The target is a PqqD family protein from an unclassified Sphingobacterium, possibly a single domain of it.

Target sequence: MKIRSELTLRKIGDDYLIVEPDQGMVDFSRVFSLNHTAAYLFTQLQGKEFEMESAQMLLKERYGITEDVADRDSKTIIGLFRKENLLYP

Starting binder: SLTAEEKEAARKGIQKFEDENGEKKSKAGMEFFIKVFERMVNHILNEKDKKKQREDAEFLLPVLKKNAKIFEKEPEIKKRHEDLVAKLEKLLAQ

Computed backbone of the complex, before any changes:
Amino acid sequence: MKIRSELTLRKIGDDYLIVEPDQGMVDFSRVFSLNHTAAYLFTQLQGKEFEMESAQMLLKERYGITEDVADRDSKTIIGLFRKENLLYP
Amino acid sequence: SLTAEEKEAARKGIQKFEDENGEKKSKAGMEFFIKVFERMVNHILNEKDKKKQREDAEFLLPVLKKNAKIFEKEPEIKKRHEDLVAKLEKLLAQ
């Protein structure tokens, strides 16, 4: 899996937005609000070929949660990335 | 570690995002997004680094304008959105 390299994550205060750059004009209709956890995974995994286990380990190490919680939360977040076409096909 | 409040906020953000993509935006969904925008605008207005303040406002203003239709069916939320746009426009006119 790989997160699309053209996507831009912008942090303003404690809030995170992902914006897809347009093809000559800015199309801000493709804006996604991310929580802190989803934003962390996005920043660590963008630019890398990764497997689900990489996302699980990132959450486990960052937040000190159990393997079961890390597995559930990483699958939820990566599933959202896929659903919203933030990953390459 | 994540608090229970932080975990619940993550789950709520996921649900509202899905509602936006497939159905009419609910009032709860509109409230979620207007609160995100309000926090961001308030952060920008309080930013002491004037270069960073202007850069963030120049980024966020087009985002607000393009997403105005999200709030059209709720007059009170629509007014809050219009007030945020006006605040950023005033800042950038300086």
């Amino acid at each position: 899996m790989k997160i699309r390299s053209e996507l831009t994550l912008r942090k303003i205060g404690d809030d995170y937005l992902i914006v897809e750059p347009d093809q000559g004009m800015v199309d801000f209709s493709r804006v996604f609000s991310l929580n802190h956890t989803a934003a962390y995974l996005f920043t660590q995994l963008q630019g890398k070929e990764f497997e689900m286990e990489s996302a699980q380990m990132l959450l486990k190490e960052r937040y000190g949660i159990t393997e079961d919680v890390a597995d559930r939360d990483s699958k939820t977040i990566i599933g959202l990335f896929r659903k919203e076409n933030l990953l390459y096909p | 570690s994540l608090t229970a409040e932080e975990k619940e906020a993550a789950r709520k953000g996921i649900q509202k995002f899905e509602d936006e993509n497939g159905e009419k935006k609910s009032k709860a969904g509109m409230e979620f997004f207007i609160k995100v925008f309000e926090r961001m605008v308030n952060h920008i207005l309080n930013e002491k680094d004037k270069k960073k303040q202007r850069e963030d406002a120049e980024f966020l203003l087009p985002v607000l304008k393009k997403n105005a239709k999200i709030f059209e069916k709720e007059p009170e939320i629509k007014k809050r959105h219009e007030d945020l746009v006006a605040k950023l426009e005033k800042l950038l006119a300086q």

However plausible they look, all structures and binding effects here are computed, and none has been measured.

Should the swaps F32N/V63G be made in the starting binder, recognition of the target is predicted to deteriorate. The starting design remains the current lead. Binder F32, in helix 2, only grazes target S33, and N32 holds no lasting contact. Binder V63, in helix 3, brushes target L17 and V31, whereas G63 brushes V26 and F28 in a shifted pose. The binder's N-terminal region reaches target R62 and Y63, but binder I14 leaves target L80. Removing two nonpolar side chains and putting glycine in a helix may unsettle the binder's own fold.

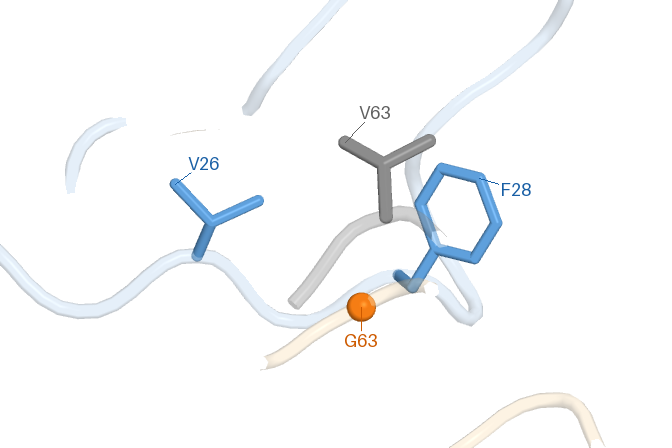
V63G near target V26 and F28, with the old binder laid onto the new pose; in close-ups the old side chain is gray, the new one orange and the target's residues blue. Throughout, dashed lines are the polar contacts of just the one model drawn; the text counts only contacts that most of the models share.

Relative to the current lead, V36N/I44E is predicted to strongly disfavor complex formation. The mutant cannot be placed reliably on the target and is dropped. Both positions lie in binder helix 2, where V36 rests against target D15 and I44 against target I12. A carboxylate is a poor partner for isoleucine, and asparagine is less at home in a helix, so either swap could be responsible.

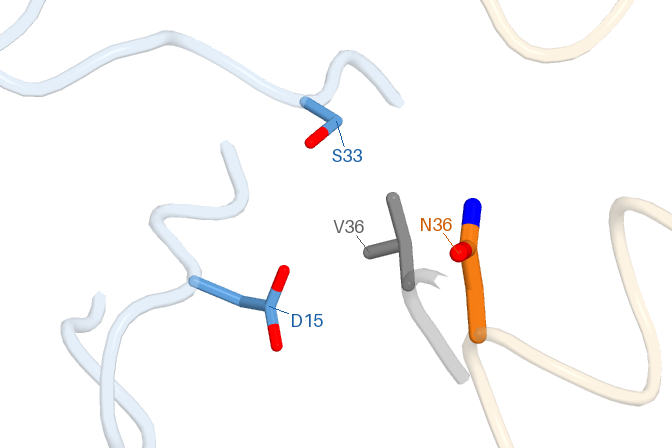
V36N with target D15 and S33.

With S1F/V36Q/L60F, the modelled complex seems far more loosely bound. No dependable pose emerges, and the lead stands. Binder S1, at the chain's tip, has no stable contact to lose. V36 again turns polar beside target D15, while binder L60, in light touch with target I12 and L17, becomes a ring that may crowd its neighbors. The three effects cannot be separated.

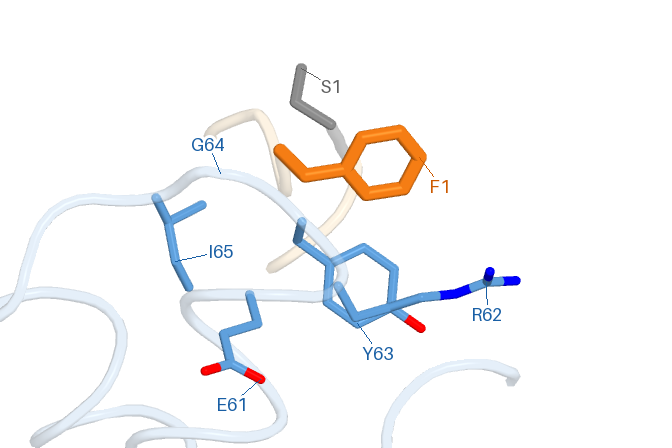
S1F near target E61 through I65, with the mutant laid onto the earlier design's pose.

Should E18Q/V36L be introduced, recognition is expected to improve. This mutant becomes the current lead. Binder E18, in a loop, has no persistent partner, but Q18 lies against target F28 and hydrogen-bonds to the backbone of target S29. An amide can donate a hydrogen bond to a backbone carbonyl, which a carboxylate cannot. L36 keeps the contact with target D15 and suits a helix well. Binder I14 also gains target F32, and binder F32 settles against target S33. Either swap may contribute.

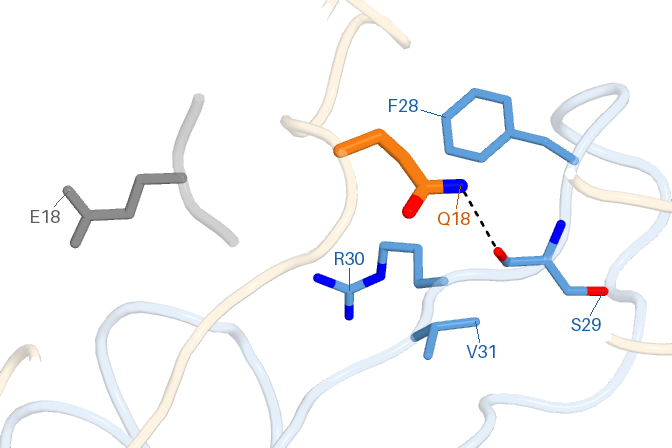
E18Q with target F28, S29, R30 and V31, the old binder laid onto the new pose.

Compared with the current lead, I14N/E20Q/L36Q seems in the model to heavily disfavor the complex. It is set aside. Binder I14, on a short strand, fills a hydrophobic pocket of target F32, L34, L80 and F81, of which N14 retains only L80. Previously idle position 20 now hydrogen-bonds to target S29, and Q36 adds a bond to target S33 while staying on D15. However, the pose shifts, breaking the backbone bonds from binder G13 to target N35 and from binder Q15 to target S33. The new polar contacts probably cannot repay the loss of pocket filling and strand pairing.

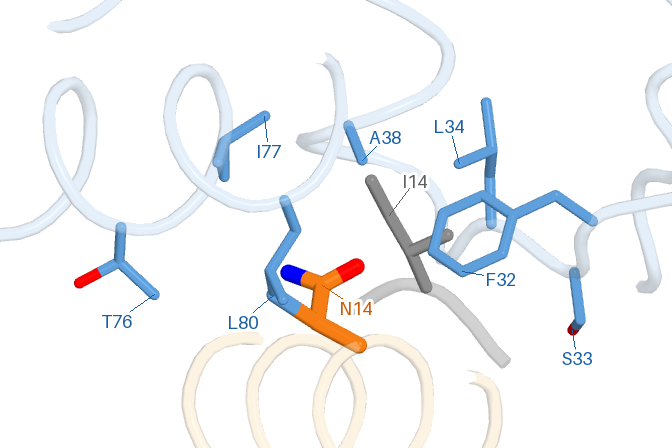
I14N among target F32, S33, L34, A38, T76, I77 and L80.

With F17W/F32M/N67S, the complex is predicted to be much more loosely bound, so the lead is kept. Binder F17, just past the strand, leans on target V31 and pairs with its backbone, and W17 does neither. M32 gives up target S33, and S67 loses the faint contacts of binder N67 with target F28, S29 and V31. In the shifted pose, binder G13 unpairs from target N35, and binder I14 leaves target F32 and L34. Tryptophan may be too bulky here, though it is not tested alone.

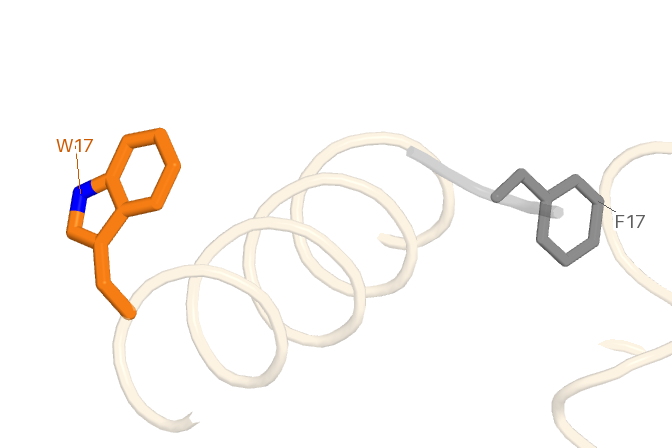
F17W, with the old binder laid onto the new pose and no target residue close enough to draw.

Should G13T/F59K be made, predicted recognition deteriorates sharply. The mutant finds no trustworthy binding mode and is discarded. Binder G13 pairs with the backbone of target N35, in a loop where a branched side chain may not fit. Binder F59, in helix 3, covers target R10, I12 and V19. Lysine would replace that broad nonpolar face with a positive charge beside an arginine. Either could plausibly undo the complex.

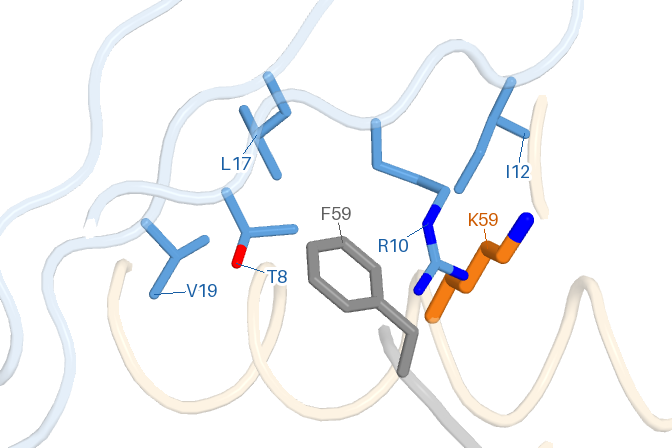
F59K near target T8, R10, I12, L17 and V19, with the mutant laid onto the earlier design's pose.

Relative to the current lead, A10K/D19F/F59Y is predicted to leave complex formation about unaffected. The swaps are not adopted. Binder position 10, in helix 1, trades target T76 for Y63, and loop position 19 stays unengaged. Y59 holds target R10 and I12 but not V19. The pose shifts and binder I14 loses target F32 and L34, so the contacts do not readily explain the even result.

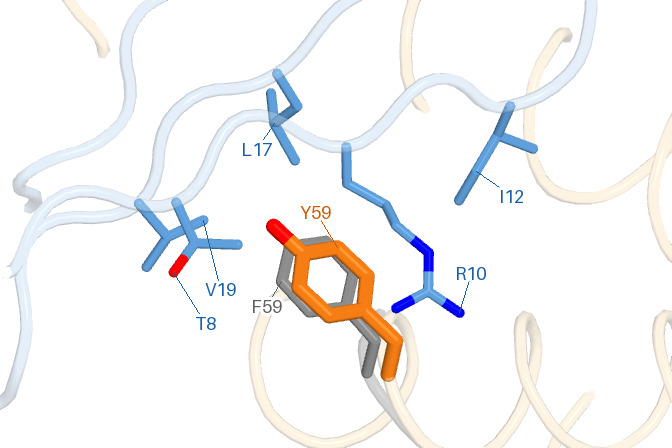
F59Y with target T8, R10, I12, L17 and V19.

With K16P/F17L, the computed complex seems more tightly bound, making this mutant the current lead. Binder P16 touches target F32 and E84 as K16 does, but forgoes the salt bridge to E84. L17 preserves both the side-chain contact and the backbone pairing with target V31, while binder V63 loses target V19. No added contact accounts for the gain. Proline may stiffen the strand's end in a useful shape, or leucine may simply fit better.

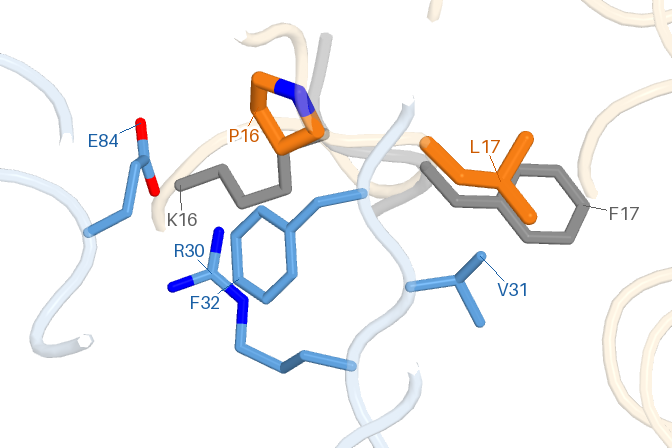
K16P and F17L with target R30, V31, F32 and E84.

Should K12F/A86K be made, recognition is expected to continue essentially unaltered, and the lead stays. Binder position 12, at the end of helix 1, only skims target N35 as either lysine or phenylalanine. Position 86, in binder helix 4, has no regular target partner in either form. Both probably lie too far outside the interface to matter much.

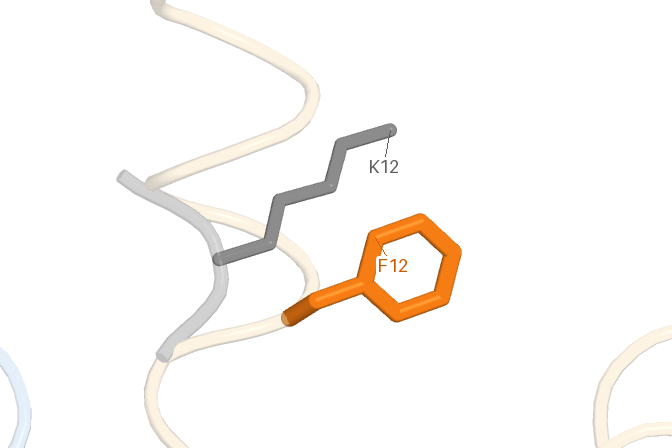
K12F, with no target residue close enough to draw.

Against the current lead, I14F/L60K is predicted to greatly disfavor complex formation. The mutant has no convincing placement and is not kept. Binder I14 already reaches target F32, L34, L80, F81 and L86, so a rigid ring may overfill the pocket. Binder L60 has only a glancing contact with target L17, but lysine would bring charge into what is probably a sheltered, nonpolar spot.

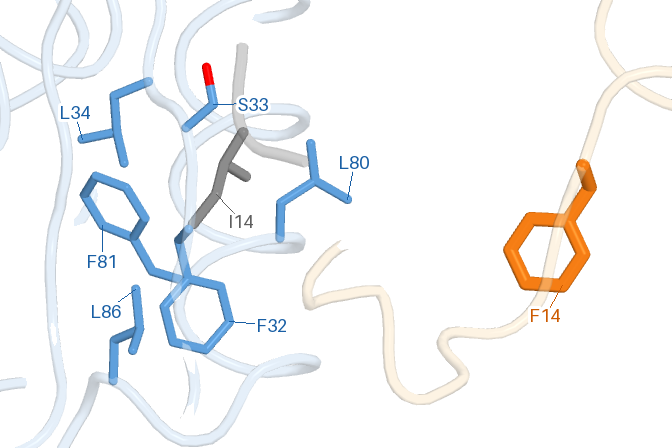
I14F among target F32, S33, L34, L80, F81 and L86, with the mutant laid onto the earlier design's pose.

With D56A/L60I, the modelled complex seems just about as tightly bound, and the lead is unchanged. Binder D56, in helix 3, forms a salt bridge with target R10 and touches I12, whereas A56 scarcely reaches either. I60 trades a faint contact with target L17 for a firmer one with I12. Binder L36 gains target L17 as binder F59 loses target I12. The salt bridge may be dispensable, or the repacking may offset its loss.

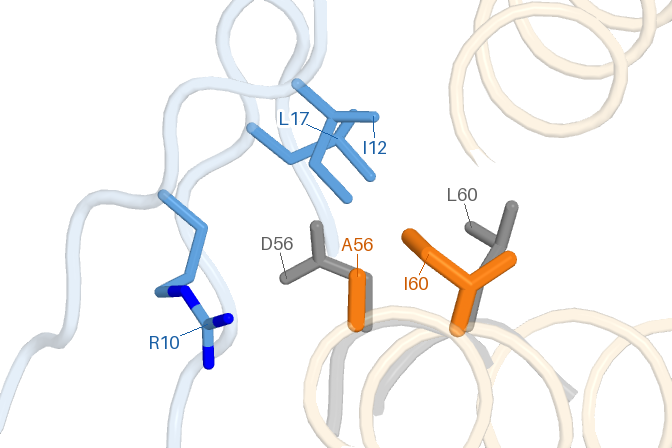
D56A and L60I with target R10, I12 and L17.

Should L2Y/I14V/F59Y be introduced, recognition is predicted to improve. The mutant takes over as the current lead. Binder L2 has no settled contact, but Y2 spreads its ring across target Y63, I65, V69 and D73, and binder A10 now meets target T76 and I77. V14 keeps target F32, L34, L80 and F81, releasing L86. Y59 covers target R10, I12 and V19 just as phenylalanine does. The added surface at Y2 is a likely contributor, although no mutant isolates it.

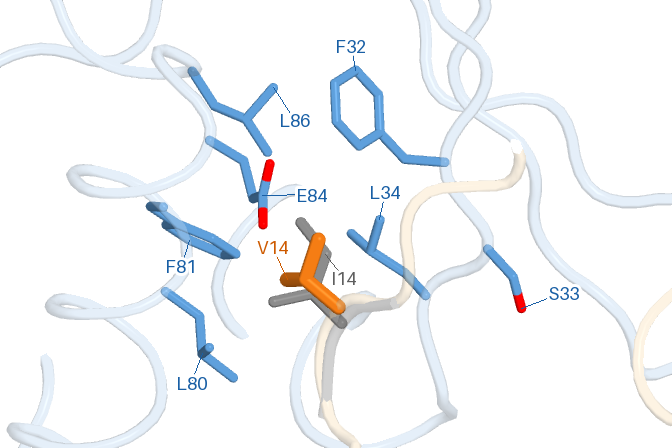
I14V among target F32, S33, L34, L80, F81, E84 and L86.

Relative to the current lead, L17T/R39K seems to disfavor the computed complex, and it is dropped. Binder T17 retains leucine's contacts with target V31 and adds a hydrogen bond to its backbone. K39, in helix 2, preserves arginine's salt bridge to target D15. Yet binder Q18 loses its bonds to the backbone of target S29 and V31, although binder N67 picks up S29. The small polar threonine may disturb the neighboring Q18, but R39K could share the cost.

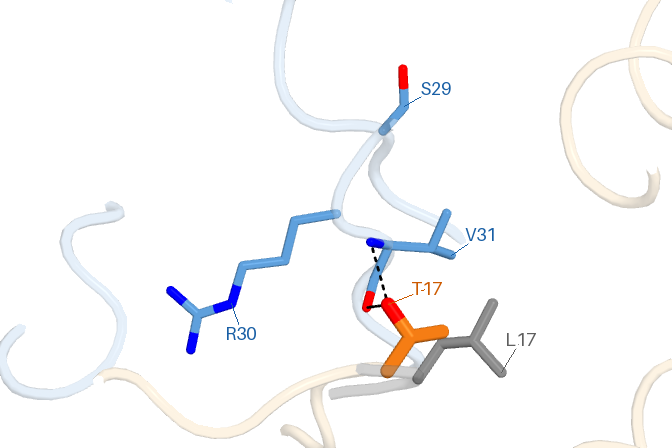
L17T with target S29, R30 and V31.

With L36N/F37H/L60Y, the complex is expected to be far more loosely bound, leaving the lead in place. Binder N36 loses leucine's contact with target D15, and H37 loses phenylalanine's slight touch on target L17. Y60 presses on target L17 more fully than leucine does. Elsewhere, binder P16 leaves target E84, and binder E20 comes near that like charge. Two polar swaps in helix 2, with a bulky ring in helix 3, may distort the face these helices present.

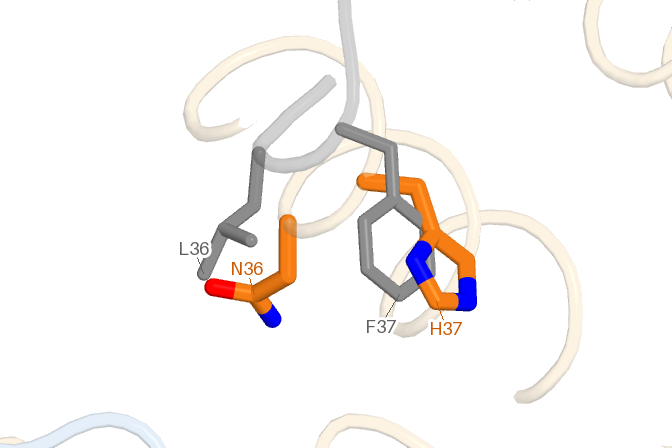
L36N and F37H, with the old binder laid onto the new pose and no target residue close enough to draw.

Should A9N/V14L be made, predicted recognition continues much as before, so neither swap is carried forward. Binder position 9, in helix 1, bonds to target N35 through its backbone with either side chain. L14 keeps valine's pocket contacts and extends to target E84 and L86, while binder E8 gains a hydrogen bond to target N35. The pocket appears to accept either aliphatic residue.

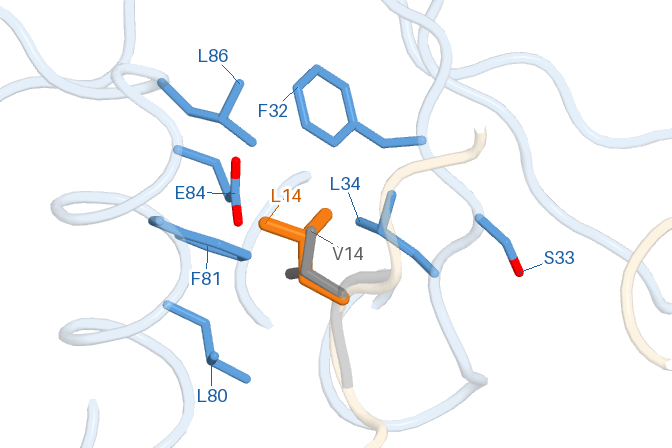
V14L among target F32, S33, L34, L80, F81, E84 and L86.

The best design overall carries L2Y/I14V/K16P/F17L/E18Q/V36L/F59Y. It is predicted to bind far better than the starting binder, with a confidently modelled interface.

Final binder: SYTAEEKEAARKGVQPLQDENGEKKSKAGMEFFIKLFERMVNHILNEKDKKKQREDAEYLLPVLKKNAKIFEKEPEIKKRHEDLVAKLEKLLAQ

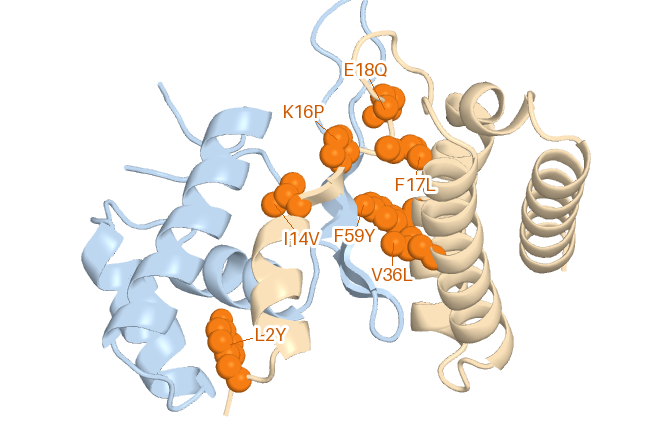
The whole final complex, with the target pale blue, the binder pale orange and the side chains that differ from the start as orange spheres.

For this target, the predictions favor a short binder strand in which G13, Q15 and L17 pair with the backbone of target N35, S33 and V31. Binder position 14 should put valine, isoleucine or leucine into the pocket of target F32, L34, L80 and F81. Proline at 16, leucine at 17 and glutamine at 18 suit the strand's exit, with the amide bonding to the target backbone. Tyrosine at binder position 2 extends the interface to target Y63, I65 and V69.

They also favor a largely nonpolar helical face over target I12, L17 and V19, supplied by binder M40, I44 and an aromatic residue at 59. Beside it, binder L36 rests on target D15 and binder R39 pairs with its charge. Leucine or isoleucine serves at binder position 60. The salt bridges to target E84 and R10 appear less essential, and binder positions 12 and 86 seem permissive.

Since swaps are always tested together, the warnings are inferences. The predictions argue against asparagine or phenylalanine at binder position 14, tryptophan or threonine at 17, amides at 36, charge at 44, 59 or 60, and rings at 60. They also discourage replacing G13 or stripping nonpolar side chains from 32, 37 and 63.